The target was MgrA from Lacticaseibacillus, a helix-turn-helix transcriptional regulator. The site lay along one of its helices, basic at one end and hydrophobic at the other, and took in an adjoining loop and strands.

Target sequence: MPKEPDELLSRVNILARHIQHDLDVALAPTTLSASNYYFILKLGKVDEMRQETLFKTIHLNPSNVTRRLAQLIVLGLVSKRRSDEDKRAWIISLTPKGRRLIPMVTQIVADYEATLTAKLSEANKIEFARMLDVLNETEKGSEY

Starting minibinder, 80 residues: GADQLLAKAAELGFNLEAYRADFEEMLAEMPSMTQEEAEDYFTAIMKKAPEDTDFSLAQLDGFVKLVDWMFDEMEAYYNQ

Predicted starting complex, target first:
Amino acid sequence: MPKEPDELLSRVNILARHIQHDLDVALAPTTLSASNYYFILKLGKVDEMRQETLFKTIHLNPSNVTRRLAQLIVLGLVSKRRSDEDKRAWIISLTPKGRRLIPMVTQIVADYEATLTAKLSEANKIEFARMLDVLNETEKGSEY
Amino acid sequence: GADQLLAKAAELGFNLEAYRADFEEMLAEMPSMTQEEAEDYFTAIMKKAPEDTDFSLAQLDGFVKLVDWMFDEMEAYYNQ
């Protein structure tokens, strides 16, 4: 029987929707979702960072970053304050409550990734990641 | 108006009537604010709401949804 006449883009979108749903379910105990958990992981690598650095690190438009930061602030996981050095700049950091989530979020994400890729050989996992990196290059005309 | 916001909060499972004056001040000031300033003002009011250690997941989800709803409303206001 012929395969579905589906395009590559449709297959990627289907996979992305499945991953977002599965992560929303897996992350539910943490109050995080597929759309905001990686803010916790990114901020966890430093004591604090400027908000503009966060915009550059996360490849979303600024209004989406701002919305997700507001959600994390309201949940008590992220803190936002004016810079002591430049009052027009904002400093973003994890609260102690937010930092305490890092081990659980890291474990949930690692376990899900292992489950998602369980049917791939190690060589195919490496090649898949490489192909995604190639496809996700945004050097030309990048905007945050 | 504040009535619409407070009704939306009630729909999502929480009573923010204690913050009515704060929300009314925000709405009155919005014509002289940027969208970012209004979003920050709203977020600061929301952070004042008590967040005791044992809110249910449904209550926490409601906070997230109220933020989403208000940000959509502000975007509509500033981009008319």

All structures and effects on binding here were a prediction model's plausible guesses, not measurements.

At the start, the binder's third helix set Thr43 and Met46 against the patch formed by target Ala70, Ile73 and Val74, while its Asp40 paired with target Lys80. Its fourth helix contributed a hydrophobic stripe of Leu60, Phe63, Val64, Val67 and Phe71, with Asp68 and Asp72 facing target Arg67.

The p.Glu75Asp design was predicted to bind the target about as well as the starting design, which remained the running best. Glu75, late in the binder's fourth helix, had only grazed target Arg67, whereas aspartate made a salt bridge with it. That arginine already had acidic partners, so another may have had little to add.

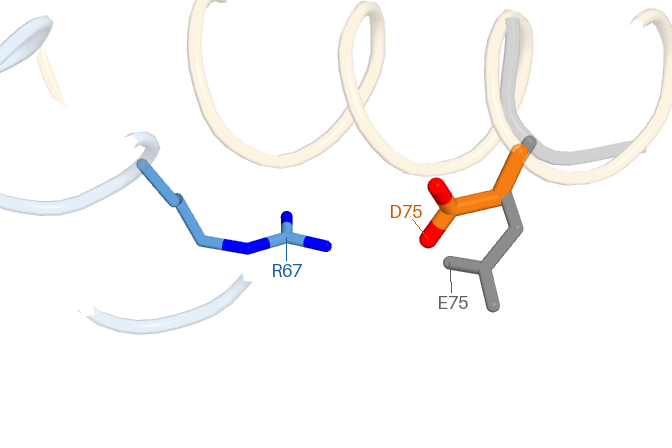
The p.Glu75Asp mutation beside target Arg67, with the old side chain in gray, the new one in orange and the target in blue. Each close-up shows one of several predicted models, with close polar atoms joined by dashes; only those that persist from model to model count as bonds in the text.

Variant p.Asp61Lys was computed to be strongly affinity-enhancing and became the running best. Asp61, in the binder's fourth helix, had no lasting contact with the target, but lysine hydrogen-bonded to the backbone of target Ala28. Binder Leu57 also settled against target Pro29, Thr30 and Thr31, although binder Val67 lost its packing against target Gln71. A long side chain ending in an amine can donate to a backbone carbonyl as aspartate cannot, and this probably secured the helix against the loop.

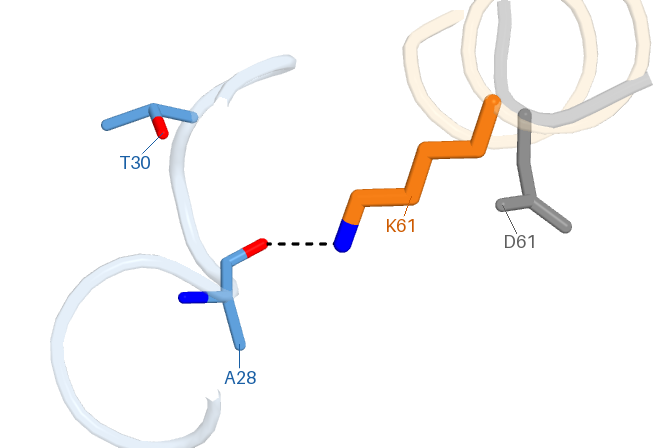
The p.Asp61Lys mutation with target Ala28 and Thr30.

The p.Asp68Trp design was one to drop, with far worse predicted binding than the running best. On the binder's fourth helix, Asp68 had made a salt bridge and a backbone hydrogen bond with target Arg67, plus a hydrogen bond to target Gln71. With tryptophan the binder could not be placed reliably, leaving no new contacts to interpret. A bulky indole was presumably a poor substitute in this polar spot.

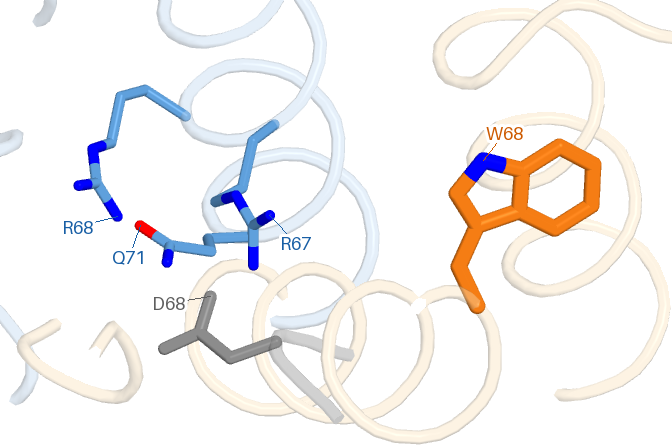
The p.Asp68Trp variant laid onto the earlier design's pose, with target Arg67, Arg68 and Gln71.

Against this target, p.Asp68Ser was also modelled as a far worse binder than the running best. Again no trustworthy arrangement of the complex emerged. Serine is small, so bulk alone could not account for the losses at this position; this version of the binder seemed to depend on the aspartate's interactions.

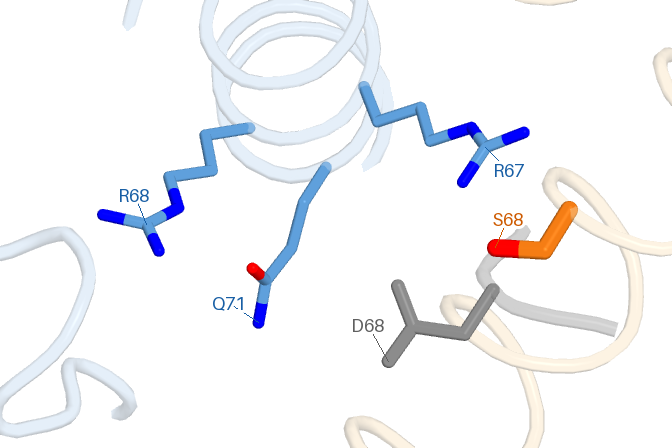
The p.Asp68Ser mutation with target Arg67, Arg68 and Gln71.

Variant p.Leu57Trp was predicted to lower affinity sharply and was set aside. Leu57, early in the binder's fourth helix, had lain across target Pro29, Thr30 and Thr31, but tryptophan kept only Thr31. New packing between binder Phe71 and target Thr66 did not compensate. The broad, rigid ring probably could not follow the loop's contour as an aliphatic chain could.

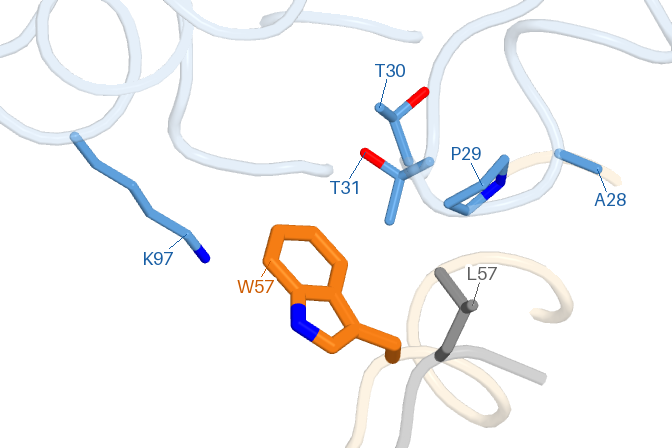
The p.Leu57Trp mutation with target Ala28, Pro29, Thr30, Thr31 and Lys97.

The p.Asp68His design was discarded, its computed binding far below that of the running best. Histidine merely brushed target Arg67 and reproduced none of the aspartate's polar contacts. The arginine picked up a backbone hydrogen bond with binder Phe71 and a salt bridge with binder Glu75, but in this background those apparently could not replace a carboxylate at binder position 68.

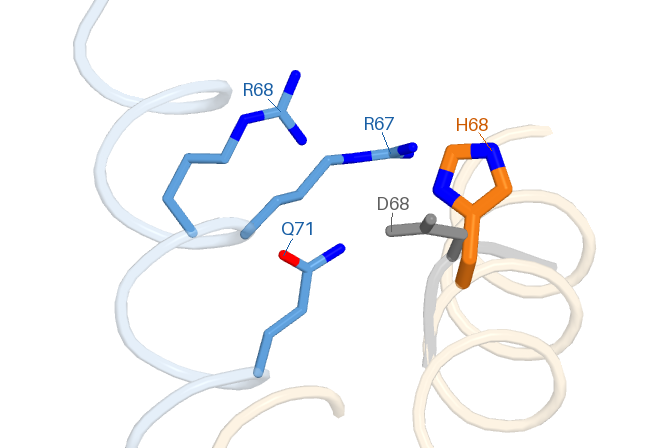
The p.Asp68His mutation with target Arg67, Arg68 and Gln71.

The p.Phe71Trp variant was expected to be about as good a binder as the running best and was not retained. Phe71, on the binder's fourth helix, had rested against target Arg67 and Ala70. Tryptophan kept those contacts, packed against target Thr66, and hydrogen-bonded to it and to the backbone of target Ser63. Binder Val67 also regained target Gln71. There was evidently room for a larger aromatic, though the contacts did not explain why it brought no gain.

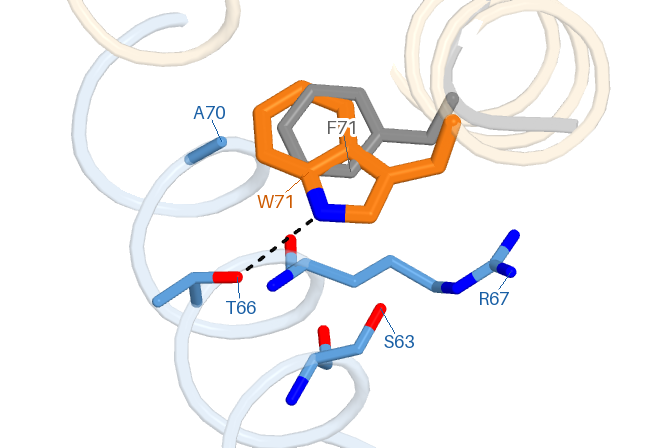
The p.Phe71Trp mutation with target Ser63, Thr66, Arg67 and Ala70.

Variant p.Asp72Ala came out as affinity-lowering in the prediction, so the aspartate stayed. Asp72, on the binder's fourth helix, had formed a salt bridge with target Arg67. Alanine made no persistent contact, and the backbone hydrogen bond between binder Asp68 and that arginine disappeared too. The carboxylate may have both balanced the arginine's charge and held it in place.

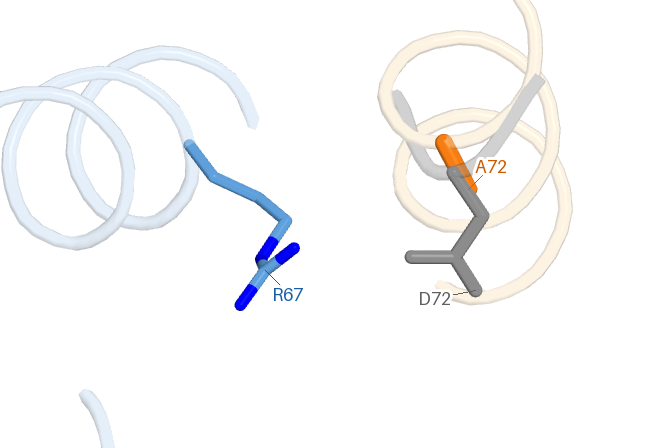
The p.Asp72Ala mutation with target Arg67.

The p.Pro50Val design was a keeper, predicted to bind better, and its valine joined Lys61 in the running best. Both proline and valine, on the binder's third helix, only skimmed target Val74, so the contacts did not explain the gain. Replacing proline restores a backbone amide hydrogen and relaxes the local geometry, which might have suited the helix.

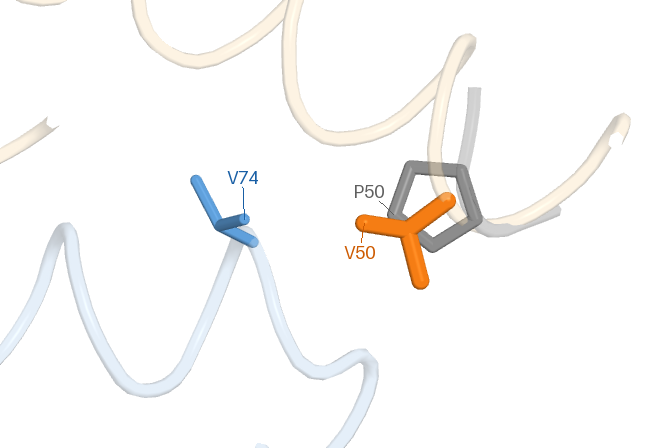
The p.Pro50Val mutation with target Val74.

The p.Phe63Val variant was modelled as a better binder than the running best and took its place. Phe63, on the binder's fourth helix, had leaned on target Val74, which valine scarcely reached. Meanwhile binder Lys61 gained packing against target Ala28 and binder Val64 a backbone hydrogen bond to target Gln71, while binder Val67 left target Val74. Removing the ring may have let the helix seat more comfortably, at the cost of a local contact.

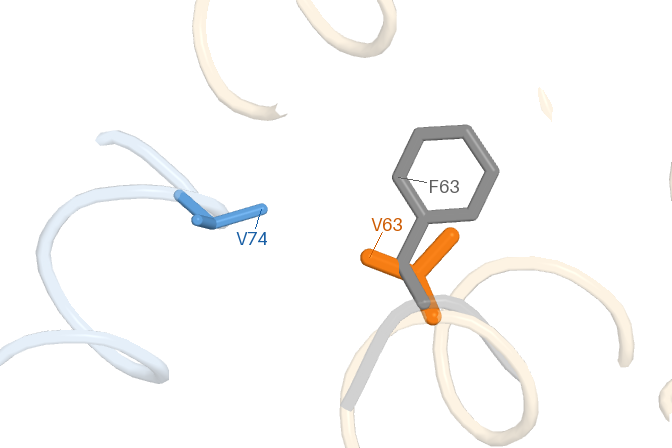
The p.Phe63Val mutation with target Val74.

Variant p.Asp68Glu was computed to be affinity-preserving and was not carried forward. In the running best, binder Asp68 now formed salt bridges with target Arg67 and Arg68. Glutamate kept these, traded the backbone hydrogen bond to Arg67 for packing, and hydrogen-bonded to target Gln71. Elsewhere binder Glu75 paired with target Arg67, and binder Lys61 lost its packing against target Ala28. The flexible arginines could presumably accommodate the longer acid.

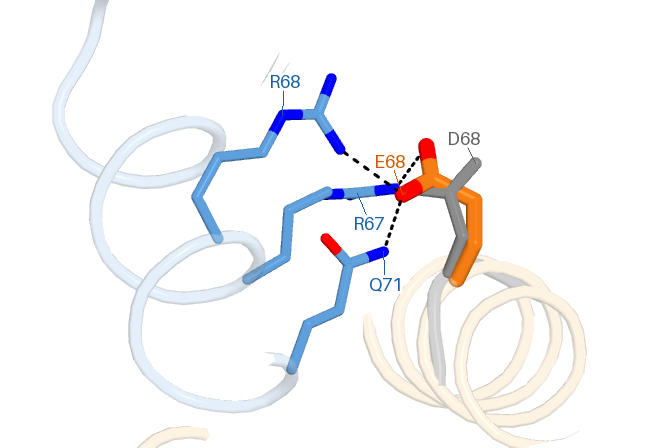
The p.Asp68Glu mutation with target Arg67, Arg68 and Gln71.

The p.Asp68Ser mutation, now made alongside Val50 and Val63, gave no real gain or loss in predicted binding, and Asp68 stayed. Serine gave up the salt bridges and hydrogen-bonded to target Gln71. The same mutation had been very costly before those valines were introduced, which suggested that a better-seated binder depended less on this charge. Tolerance at a position can change with the rest of the sequence.

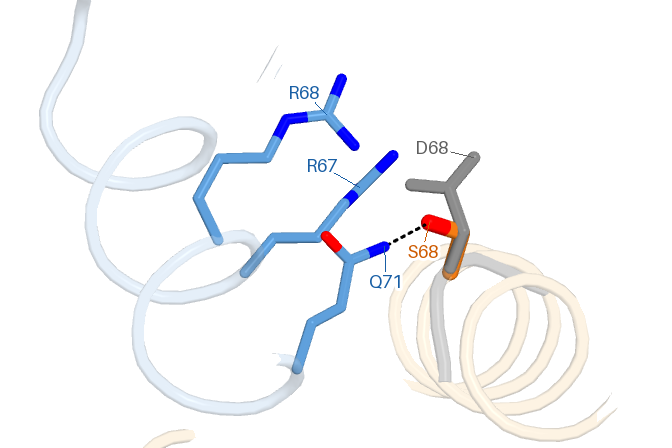
The p.Asp68Ser mutation near target Arg67, Arg68 and Gln71.

The p.Leu57Met design was predicted to bind about as well as the running best, which kept its leucine. Methionine still lay against target Thr30 and Thr31, though not Pro29, and binder Lys61 lost its packing against target Ala28. A flexible hydrophobic chain near leucine's size seemed to fit the loop adequately, unlike tryptophan in the earlier background.

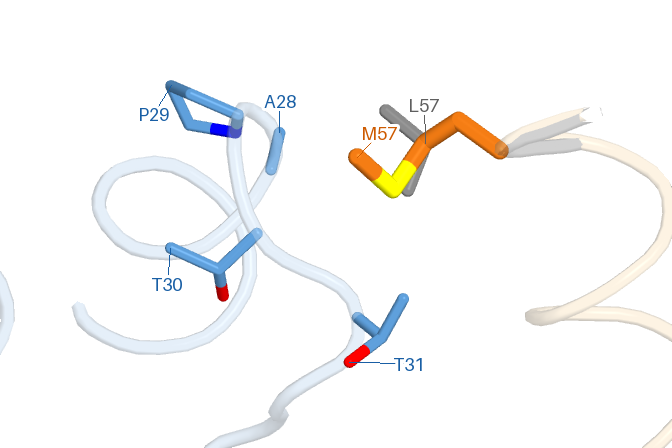
The p.Leu57Met mutation with target Ala28, Pro29, Thr30 and Thr31.

Variant p.Glu37Asp was modelled as preserving affinity and left the running best unchanged. Neither side chain at this position on the binder's third helix engaged the target consistently, so shortening it while keeping the charge probably changed little at the interface.

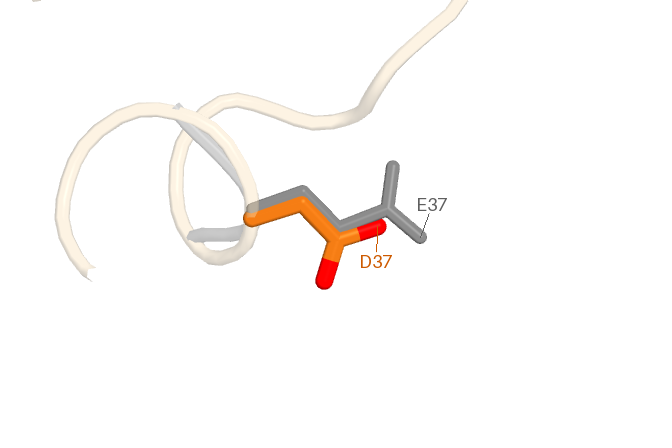
The p.Glu37Asp mutation, with no target residue close enough to be drawn.

The p.Val67Ile design came out roughly level with the running best in predicted binding, so the valine stayed. Val67, on the binder's fourth helix, had sat against target Ala70 and Gln71; isoleucine kept Gln71 and exchanged Ala70 for Val74. Binder Lys47 and Val50 gained packing against target Ile73 and Val74 respectively, while binder Lys61 lost its packing against target Ala28. The extra carbon seemed to redistribute contacts without improving the overall fit.

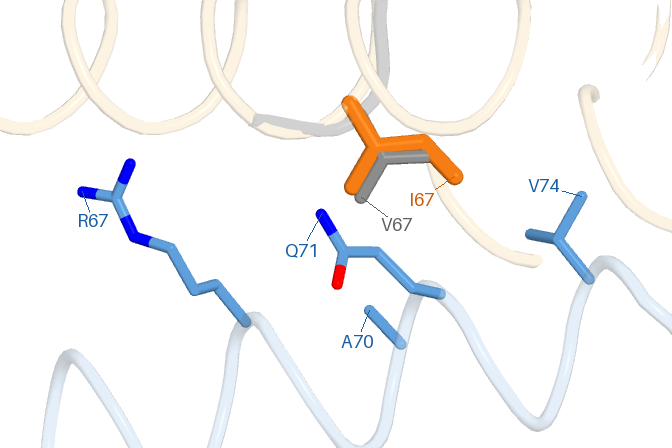
The p.Val67Ile mutation with target Arg67, Ala70, Gln71 and Val74.

The p.Glu36Thr design was computed to be about as good a binder as the running best and was passed over. Glu36, on the binder's third helix, had hydrogen-bonded to target Trp90. Threonine found no stable partner, and the packing of binder Lys61 against target Ala28 also lapsed. The bond to Trp90 was apparently dispensable, as polar contacts often are where water can replace them.

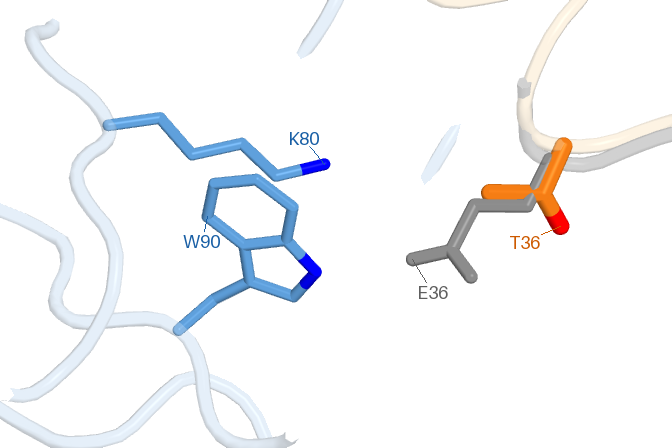
The p.Glu36Thr mutation with target Lys80 and Trp90.

Variant p.Glu39Asp was expected to preserve affinity and was not adopted. Both acids, on the binder's third helix, sat just within reach of target Thr66, and so marginal a contact was unlikely to matter much at either side-chain length.

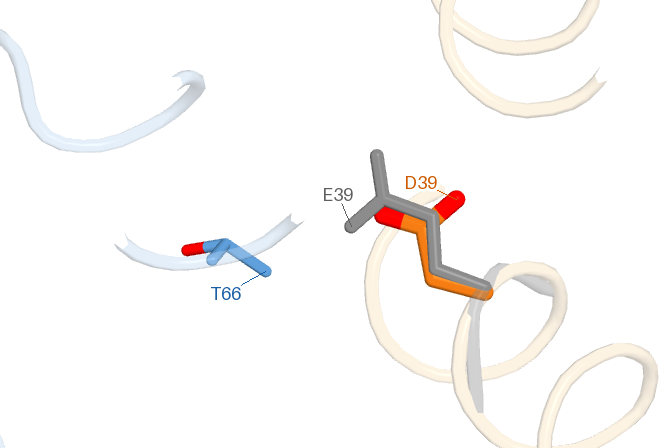
The p.Glu39Asp mutation with target Thr66.

The p.Thr43Tyr design was dropped, with worse predicted binding than the running best. Like threonine, tyrosine at this position on the binder's third helix rested against target Ala70 and Ile73. However, binder Lys61 lost its packing against target Ala28, and binder Val64 its backbone hydrogen bond to target Gln71. The large ring found no new partner and may have nudged the neighbouring helix out of its seat.

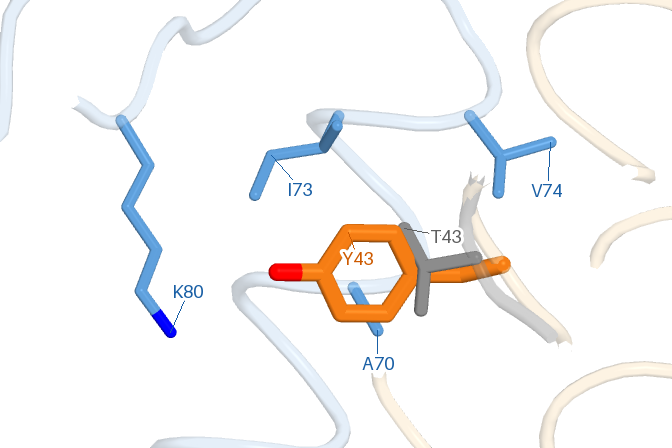
The p.Thr43Tyr mutation with target Ala70, Ile73, Val74 and Lys80.

The best design overall was p.Pro50Val/p.Asp61Lys/p.Phe63Val, predicted to bind far better than the start and with a confidently modelled interface.

Final sequence: GADQLLAKAAELGFNLEAYRADFEEMLAEMPSMTQEEAEDYFTAIMKKAVEDTDFSLAQLKGVVKLVDWMFDEMEAYYNQ

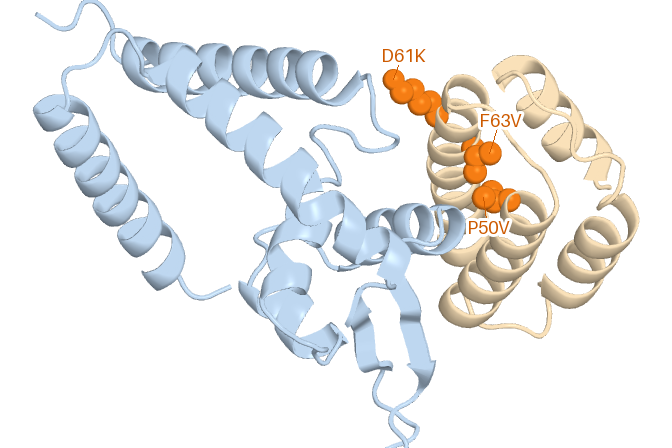
The whole final complex, with the target in pale blue, the binder in pale orange and the side chains of p.Pro50Val/p.Asp61Lys/p.Phe63Val as orange spheres.

The predictions favored a binder whose fourth helix gripped both ends of the site. At the target's Ala28 to Thr31 loop, that meant lysine at binder position 61 to reach the backbone, and leucine or methionine at 57. At target Arg67 and Arg68, it meant acids at binder positions 68 and 72, although serine was tolerated at 68 once Val50 and Val63 were present, along with phenylalanine or tryptophan at 71. Between these ends, binder Leu60, Val64 and a valine or isoleucine at 67 supplied aliphatic packing. On the third helix, Thr43 and Met46 covered the target's hydrophobic patch and Asp40 paired with target Lys80, though binder positions 40, 46, 60 and 64 were never varied.

Near target Val74, the predictions preferred valine to proline at binder position 50 and to phenylalanine at 63. They argued against aspartate at 61, alanine at 72, and rings in place of smaller interface residues: tyrosine at 43, tryptophan at 57, and tryptophan or histidine at 68.